Interviewer: A tyrosine sits exposed on a helix of this target, a broad aromatic ring that a binder could cover. What is the protein, and what do we know about the site?

Designer: It is a heme-binding protein from Cloacibacillus porcorum. The tyrosine has leucine and asparagine nearby, with charged residues in the adjoining loops. Both the complexes and the verdicts on them are computed, from predicted structures and how favorable their interfaces look; nothing here is measured.

Interviewer: These are the two chains, beginning with the target.
Target: MAINLEKALQIMTRARLASEKMGVLMSFAIFNDKQDLILFMRMDGSSGESVRLAQLKALTCLKLCENTDNLAYLVNKENGVLRGIRYDNAISLIGGGKLICDNGTIIGAIGVSGGSETQDIEVAAAALVS
Starting binder: MLDKEEYEMKIKIWKKLVKIIRALIKDPEGREKIKKELRKFLEDHKDYFNKDFAEDFIEFLKFRFGDKLDDEFYEFIEEIFDEFLK

Modelled complex:
């Protein structure tokens, strides 16, 4: 089961509106559950780093099946089984990545970057509320 | 220092366990089918799944879901892990 373009466009519209209301320039990425990029959107003037981080946050969600802000628990656990995460260049533990689910099933993920960590999290959350 | 193969296998196992948990939350009536699938998966990856892994995973579930999952659910998962690891 995978997110389709139509649903991704709806999510991106809400993300852009939330970012505009907040007054922050951001980048947004949506991947399906097979880690294929479905949509990428960059607001004019958002940083080049936000382009990379938005994609990395979404892919992290799919790699670990969890929102990026919840993954900090795994890094902070001393001698934890997944402590190697802190050395993985393909992982971002910065908030702003969120799973996209349909009736509990993961169908994709969105990554948001360009503001503070809190701002990125809030925009990602707003994008997923219908 | 990262043993790449070990790390990648632990990620694979973690991801599968999370997917199993989400399936159980969605369809609690499918527990016996999912129990069989979990047992086979753990046997196929037994060199990388140990007691410490199981404890970390259960602790994460309690952090992530807390009281949204009842004690019977946690006991169900713990029983499967305990039986496999004995």
């Amino acid at each position: 089961m995978a997110i389709n373009l139509e649903k991704a466009l709806q999510i991106m519209t809400r993300a852009r509106l939330a970012s505009e209301k907040m007054g922050v320039l951001m980048s947004f990425a949506i991947f399906n559950d097979k880690q294929d990029l479905i949509l990428f959107m960059r607001m004019d003037g958002s940083s080049g780093e936000s382009v990379r981080l938005a994609q990395l946050k979404a892919l992290t969600c799919l790699k670990l099946c969890e929102n990026t802000d919840n993954l900090a628990y795994l890094v902070n656990k001393e001698n934890g089984v997944l402590r190697g995460i802190r050395y993985d260049n393909a992982i971002s533990l910065i908030g702003g990545g969120k799973l996209i689910c349909d009736n509990g099933t993961i169908i994709g993920a969105i990554g948001v970057s360009g503001g503070s960590e809190t701002q990125d999290i809030e925009v990602a959350a707003a994008a997923l509320v219908s | 220092m990262l043993d790449k193969e070990e790390y990648e296998m632990k990620i694979k196992i973690w991801k599968k366990l999370v997917k199993i948990i989400r399936a159980l939350i969605k369809d609690p009536e499918g527990r016996e089918k999912i129990k069989k699938e979990l047992r086979k998966f753990l046997e196929d990856h037994k060199d990388y799944f140990n007691k410490d892994f199981a404890e970390d995973f259960i602790e994460f579930l309690k952090f992530r879901f807390g009281d949204k999952l009842d004690d019977e659910f946690y006991e169900f998962i713990e029983e499967i892990f305990d039986e496999f690891l004995k």
The tyrosine is the target's Y73. The starting binder is our first reference, and its helices 1 and 3 make most of the contacts. Take the mutant Y7→W/I11→E/K15→R, all on helix 1. What do the old residues touch?

Designer: Y7 packs on the target's G84, I85 and D88 and hydrogen-bonds to D88. I11 lies on K63, L64 and L82; K15 touches C65 and bonds to the backbone of L62. The modelled interface holds level, so the reference stays. W7 gives up D88 but reaches L64 and L82, while E11 sits near D88, a like charge. Gains and losses may simply offset.

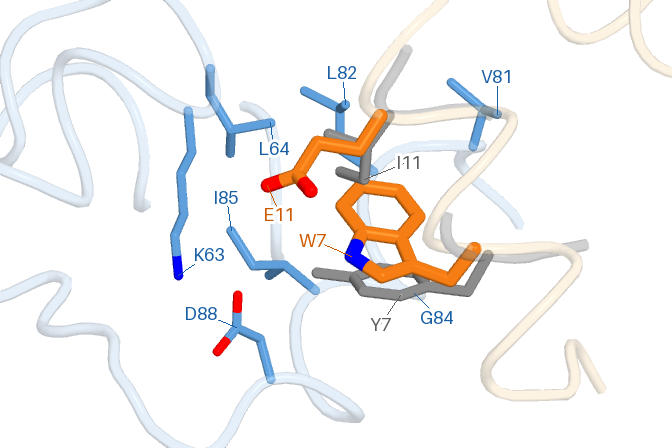
Y7→W and I11→E, near the target's K63, L64, L82, G84, I85 and D88. Here and below, any dashes link polar atoms that lie close in one sampled model; some don't hold up in repeat predictions, and the text doesn't count them.

Interviewer: Next, Y7→L/F60→M. F60, on helix 3, covers the target's E66, Y73 and L74.

Designer: This mutant comes out far behind in the prediction, and the reference stands. L7 keeps G84 and I85 but loses D88; M60 keeps only L74. Both substitutions remove an aromatic ring, which probably costs contact area, though the two can't be separated.

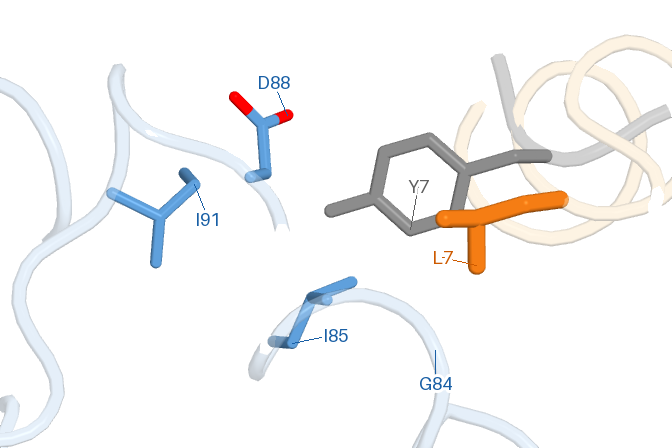
Y7→L, beside the target's G84, I85, D88 and I91.

Interviewer: What about F60→T/F63→M? F63 is one helical turn along from F60 and packs on Y73.

Designer: The modelled interface deteriorates badly, and the reference is kept. Neither new side chain is placed reliably enough to read its contacts. A likely reason is that two neighboring rings are lost at once beside Y73.

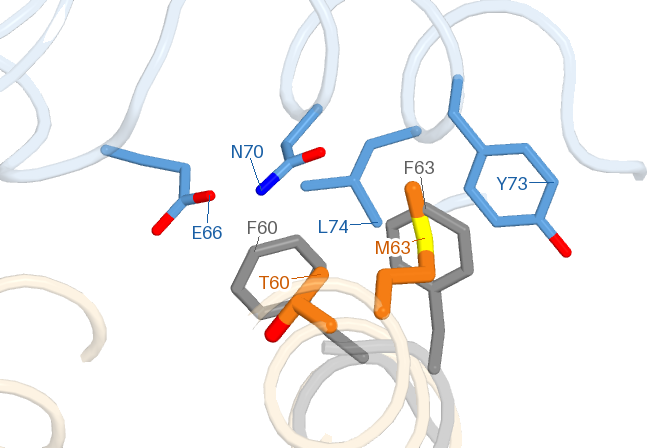
F60→T and F63→M, near the target's E66, N70, Y73 and L74.

Interviewer: Now K10→H/I11→V/F60→Y. K10 packs on the target's V81, and the other two contacts are as before.

Designer: The modelled interface improves, and this mutant becomes the reference. H10 still packs on V81, and V11 keeps K63 and L64 but drops L82. Y60 stays on E66 and L74 and now hydrogen-bonds to E66, which phenylalanine cannot do. That bond may help, but the three substitutions came together.

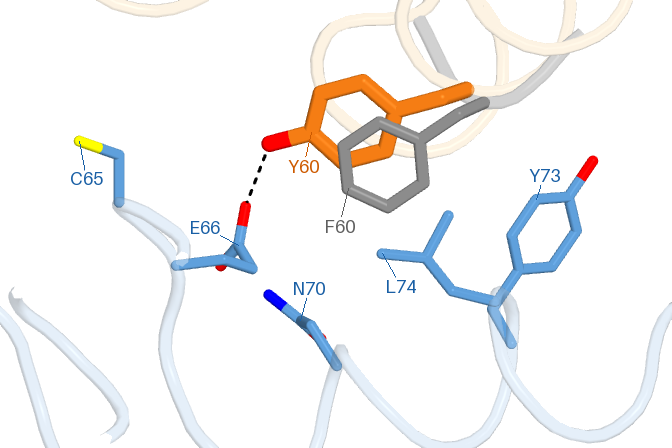
F60→Y, by the target's E66, Y73 and L74.

Interviewer: From that reference, V11→I/R64→Q. R64, on helix 3, forms a salt bridge with the target's E66.

Designer: It falls far behind in the prediction, so the reference is unchanged. I11 touches L64 and I85 and leaves K63. Q64 hydrogen-bonds to N70 instead of pairing with E66. Losing the positive charge opposite E66 is a plausible cause.

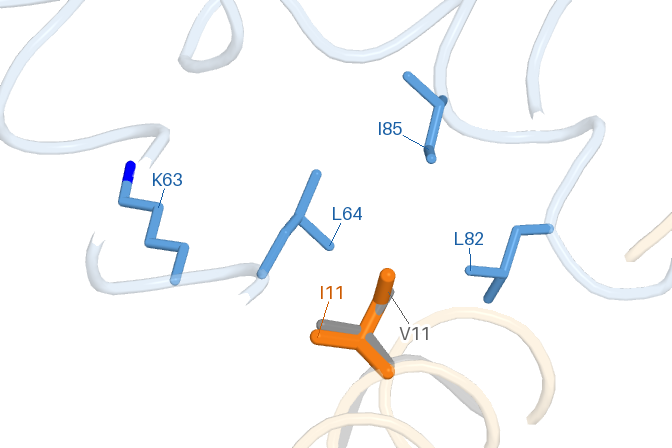
V11→I, near the target's K63, L64, L82 and I85.

Interviewer: And V11→F/F63→Y? F63 now packs on both N70 and Y73.

Designer: Much worse, by the prediction; the reference remains. F11 keeps K63 and L64 and adds I91, while Y63 has the same partners as F63. The contacts alone don't explain the drop. Phenylalanine may be too bulky for the space valine fills.

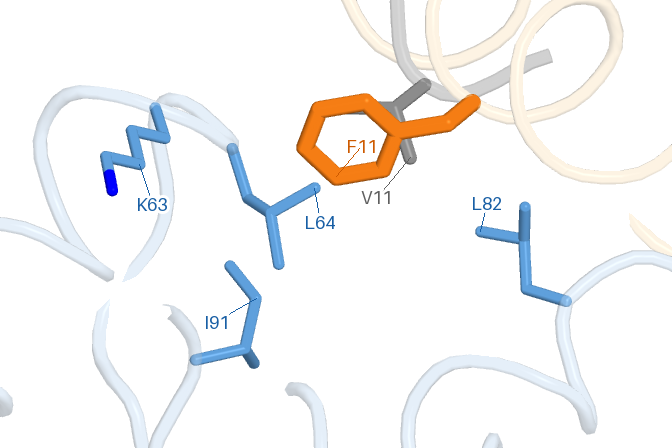
V11→F, among the target's K63, L64, L82 and I91.

Interviewer: Then K15→I/R22→K/R64→F. K15 packs on C65, R22 on I106 in a target strand, and R64 pairs with E66.

Designer: The modelled interface deteriorates sharply, and the reference holds. I15 shifts to L64, K22 makes only slight contact with C65, L99 and I106, and F64 lies on N70 and Y73. An uncharged F64 cannot pair with E66, which probably hurts.

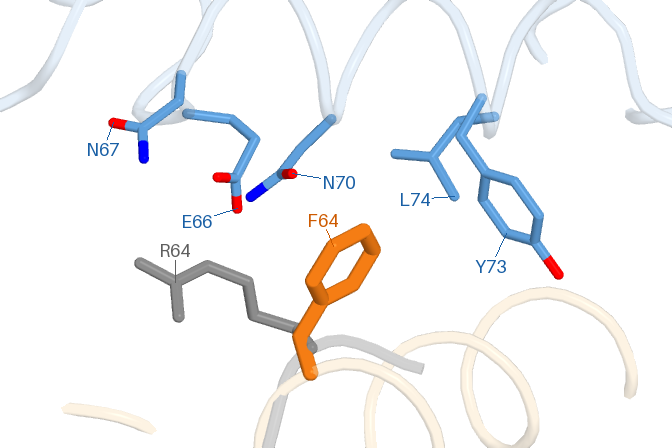
R64→F, near the target's E66, N70 and Y73.

Interviewer: How does K15→R/F63→L/R64→L fare, with those same three positions contacting C65, N70 with Y73, and E66?

Designer: It comes out behind, though less drastically than the previous mutant, and is not carried forward. R15 gains K63 and a hydrogen bond to the backbone of L62. L63 keeps Y73 but not N70, and L64 touches E66 without a salt bridge. The missing charge may again outweigh what R15 adds.

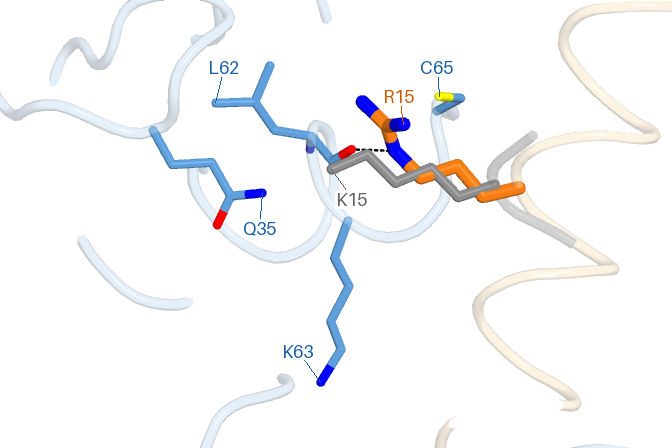
K15→R, beside the target's L62, K63 and C65.

Interviewer: Consider K15→L/E59→W/Y60→L. E59 hydrogen-bonds to Y73 and forms a salt bridge with the target's K77.

Designer: The prediction puts it far behind, and the reference stays. None of the three new side chains has a dependable position, so there are no contacts to interpret. Still, W59 has no charge to offer K77, a likely loss.

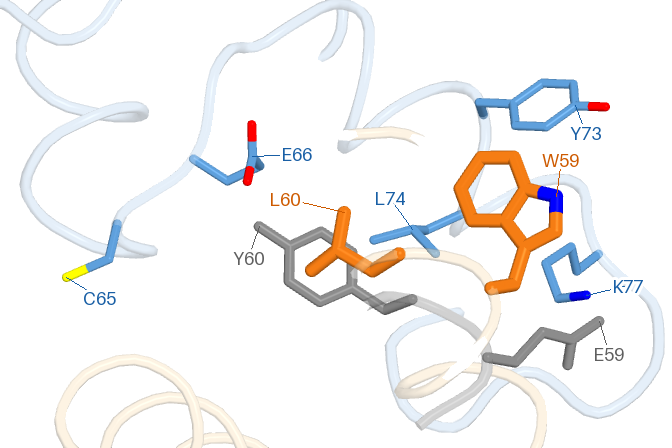
E59→W and Y60→L, near the target's E66, Y73, L74 and K77.

Interviewer: Next is Y7→K/K19→F/F63→S. Y7 still holds G84, I85 and D88, K19 packs on C65, and F63 on N70 and Y73.

Designer: A large loss in the modelled interface; no change of reference. K7 keeps only G84, and neither F19 nor S63 makes lasting contact with the target. Serine is probably too small to cover Y73.

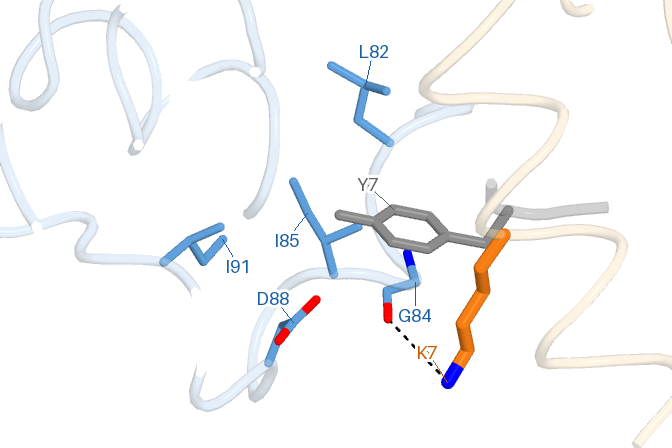
Y7→K, by the target's G84, I85 and D88.

Interviewer: Now L2→Q/F63→W. L2, in the loop before helix 1, packs on the target's R83.

Designer: This one comes out ahead in the prediction and is the new reference. Q2 stays on R83 and hydrogen-bonds to the backbone of V81 and G84; W63 covers N70 and Y73, as phenylalanine did. Elsewhere, the binder's E6 now forms a salt bridge with R83. Glutamine's polar side chain can make bonds leucine cannot, but W63 may share the credit.

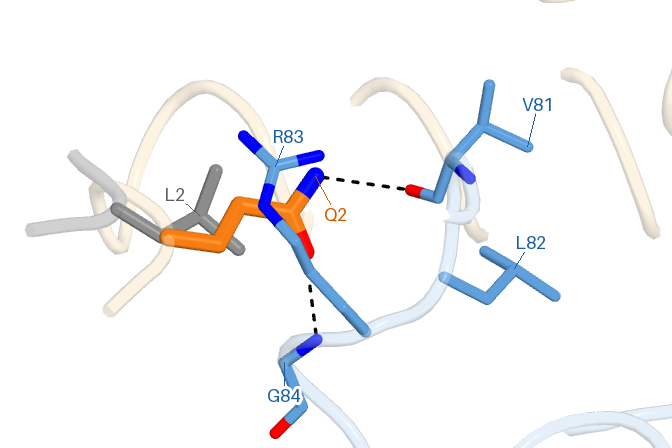
L2→Q, near the target's V81, R83 and G84.

Interviewer: K46→S/I77→V comes next. K46 is in a loop, I77 on helix 4, and neither steadily touches the target.

Designer: The prediction barely moves, and the reference is retained. The new residues make no steady contact either, which fits positions away from the interface.

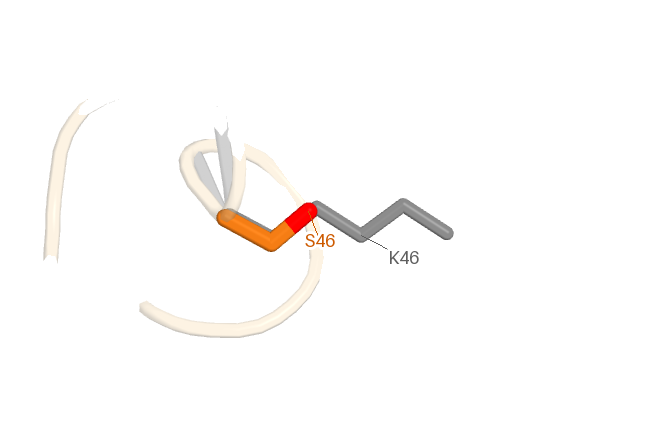
K46→S, with no target residue close enough to be drawn.

Interviewer: And Y7→L/R22→H/A23→R? R22 now hydrogen-bonds to the backbone of G104 and packs on G104 and I106; A23 has no steady contact.

Designer: Far behind, in the prediction, so the reference stands. L7 loses D88, H22 keeps its bond to G104 but not I106, and R23 finds no partner. Leucine has neither the ring nor the hydroxyl of Y7, a probable part of the loss.

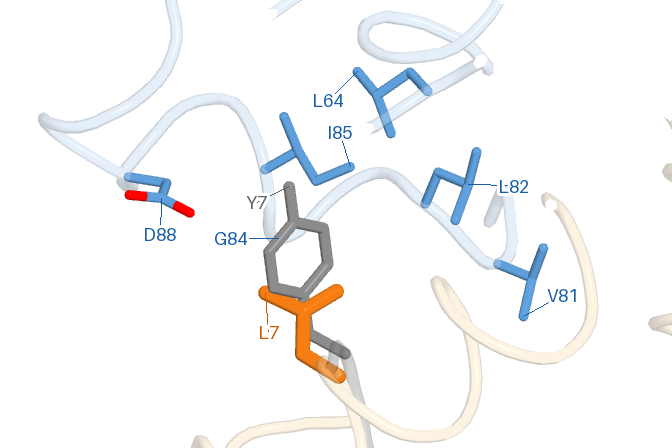
Y7→L with R22→H and A23→R, around the target's L82, G84, I85 and D88.

Interviewer: Y7→L appears again, in Y7→L/V18→M/D27→N. V18 packs on C65, and D27 touches nothing steadily.

Designer: The modelled interface deteriorates, plainly but not as severely, and the reference is kept. L7 reaches L82, G84 and I85, again without D88. M18 only grazes C65 and E66, and N27 stays uninvolved. The lost bond to D88 may matter here too.

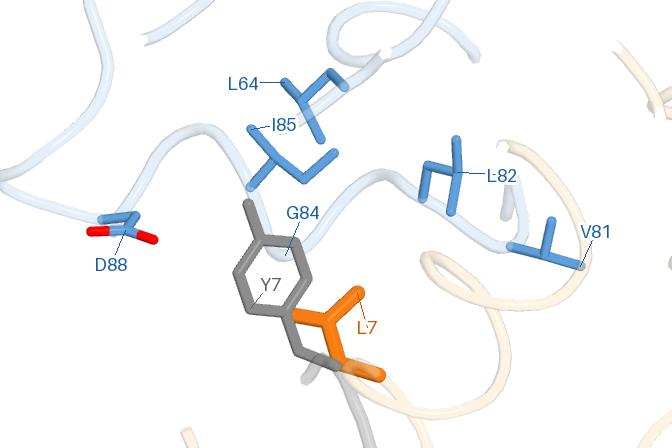
Y7→L with V18→M and D27→N, around the target's L82, G84, I85 and D88.

Interviewer: What of K15→G/Y48→H/D52→Q? K15 packs on C65, Y48 has no steady contact, and D52 lies at the fringe near V81.

Designer: It comes out behind in the prediction and is set aside. G15 makes only slight contact with K63, L64 and C65; H48 makes none, and Q52 stays peripheral. With no side chain, glycine likely leaves C65 poorly covered.

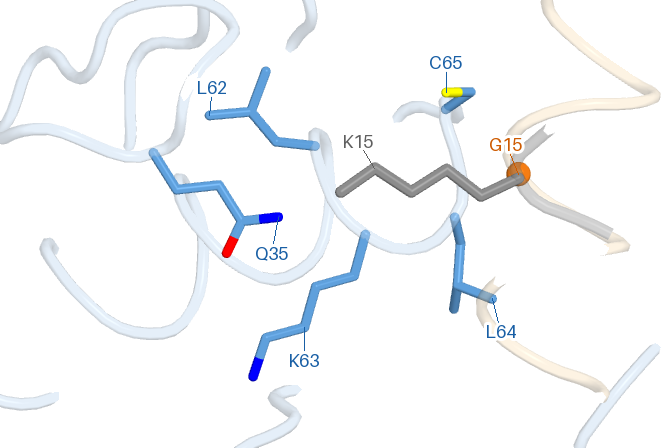
K15→G, near the target's K63, L64 and C65.

Interviewer: Then E8→D/R22→H/F49→I. Only R22 has steady target contacts, with G104 and I106.

Designer: The modelled interface is much worse, and the reference is unchanged. H22 keeps I106 but loses G104, while D8 and I49 remain off the target. Histidine is shorter than arginine, which may explain the lost reach.

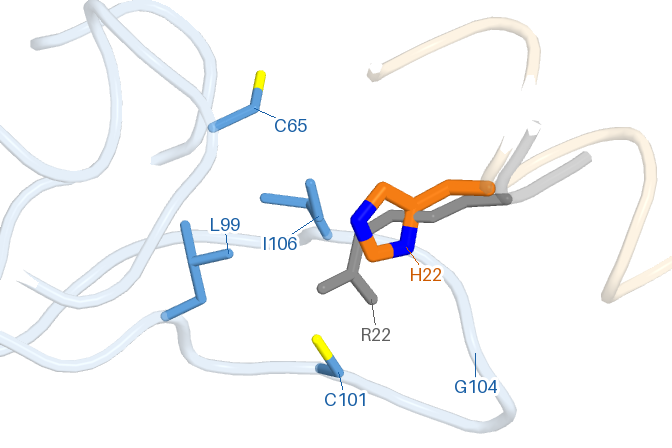
R22→H, by the target's G104 and I106.

Interviewer: And F53→L/D56→G, both on helix 3? F53 packs on V81; D56 pairs with K77 and hydrogen-bonds to the backbone of V81.

Designer: Far behind, by the prediction, so the reference stays. L53 and G56 both merely graze V81. Glycine has no charge to pair with K77, a likely reason for much of the drop.

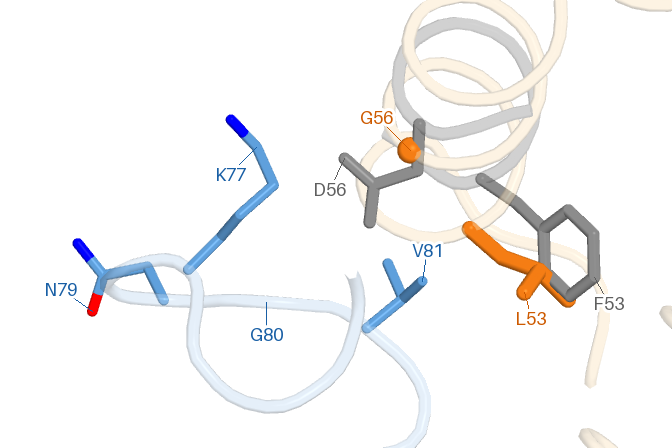
F53→L and D56→G, near the target's K77 and V81.

Interviewer: Which design is the best overall?

Designer: The L2→Q/F63→W mutant, which also carries K10→H/I11→V/F60→Y. Its modelled interface is far better than the starting binder's.
Final binder: MQDKEEYEMHVKIWKKLVKIIRALIKDPEGREKIKKELRKFLEDHKDYFNKDFAEDFIEYLKWRFGDKLDDEFYEFIEEIFDEFLK

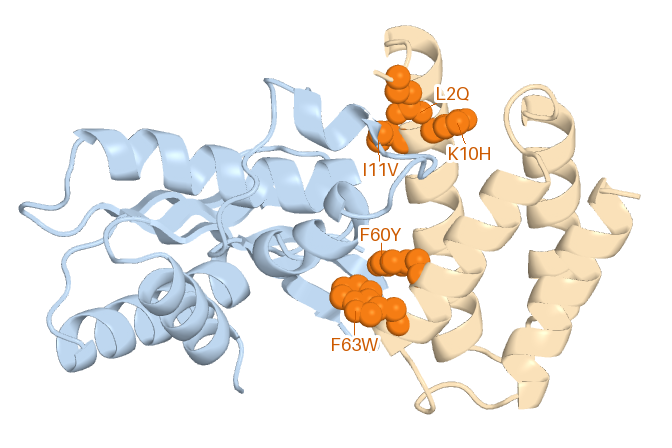
The whole final complex, target pale blue and binder pale orange, with the side chains changed from the start as orange spheres.

Interviewer: So what does this target want from a binder?

Designer: The predictions favor aromatic rings over Y73: tyrosine at 60, which also bonds to E66, and tryptophan at 63. Smaller or non-aromatic replacements there all sat in losing mutants. They favor charges matched to the target's: R64 for E66, D56 and E59 for K77. Tyrosine suits position 7, beside G84, I85 and D88; tryptophan held level, while leucine and lysine went with losses. At 11, compact valine looks best, and at 2, a glutamine that can bond to backbone. Keep lysine at 15, where arginine gave mixed results, and arginine at 22. Avoid stripping charge opposite E66 or K77, or shrinking side chains over Y73. Every mutant combined substitutions, so each lesson is a leaning rather than an isolated effect, and whether any of these designs really binds is unknown.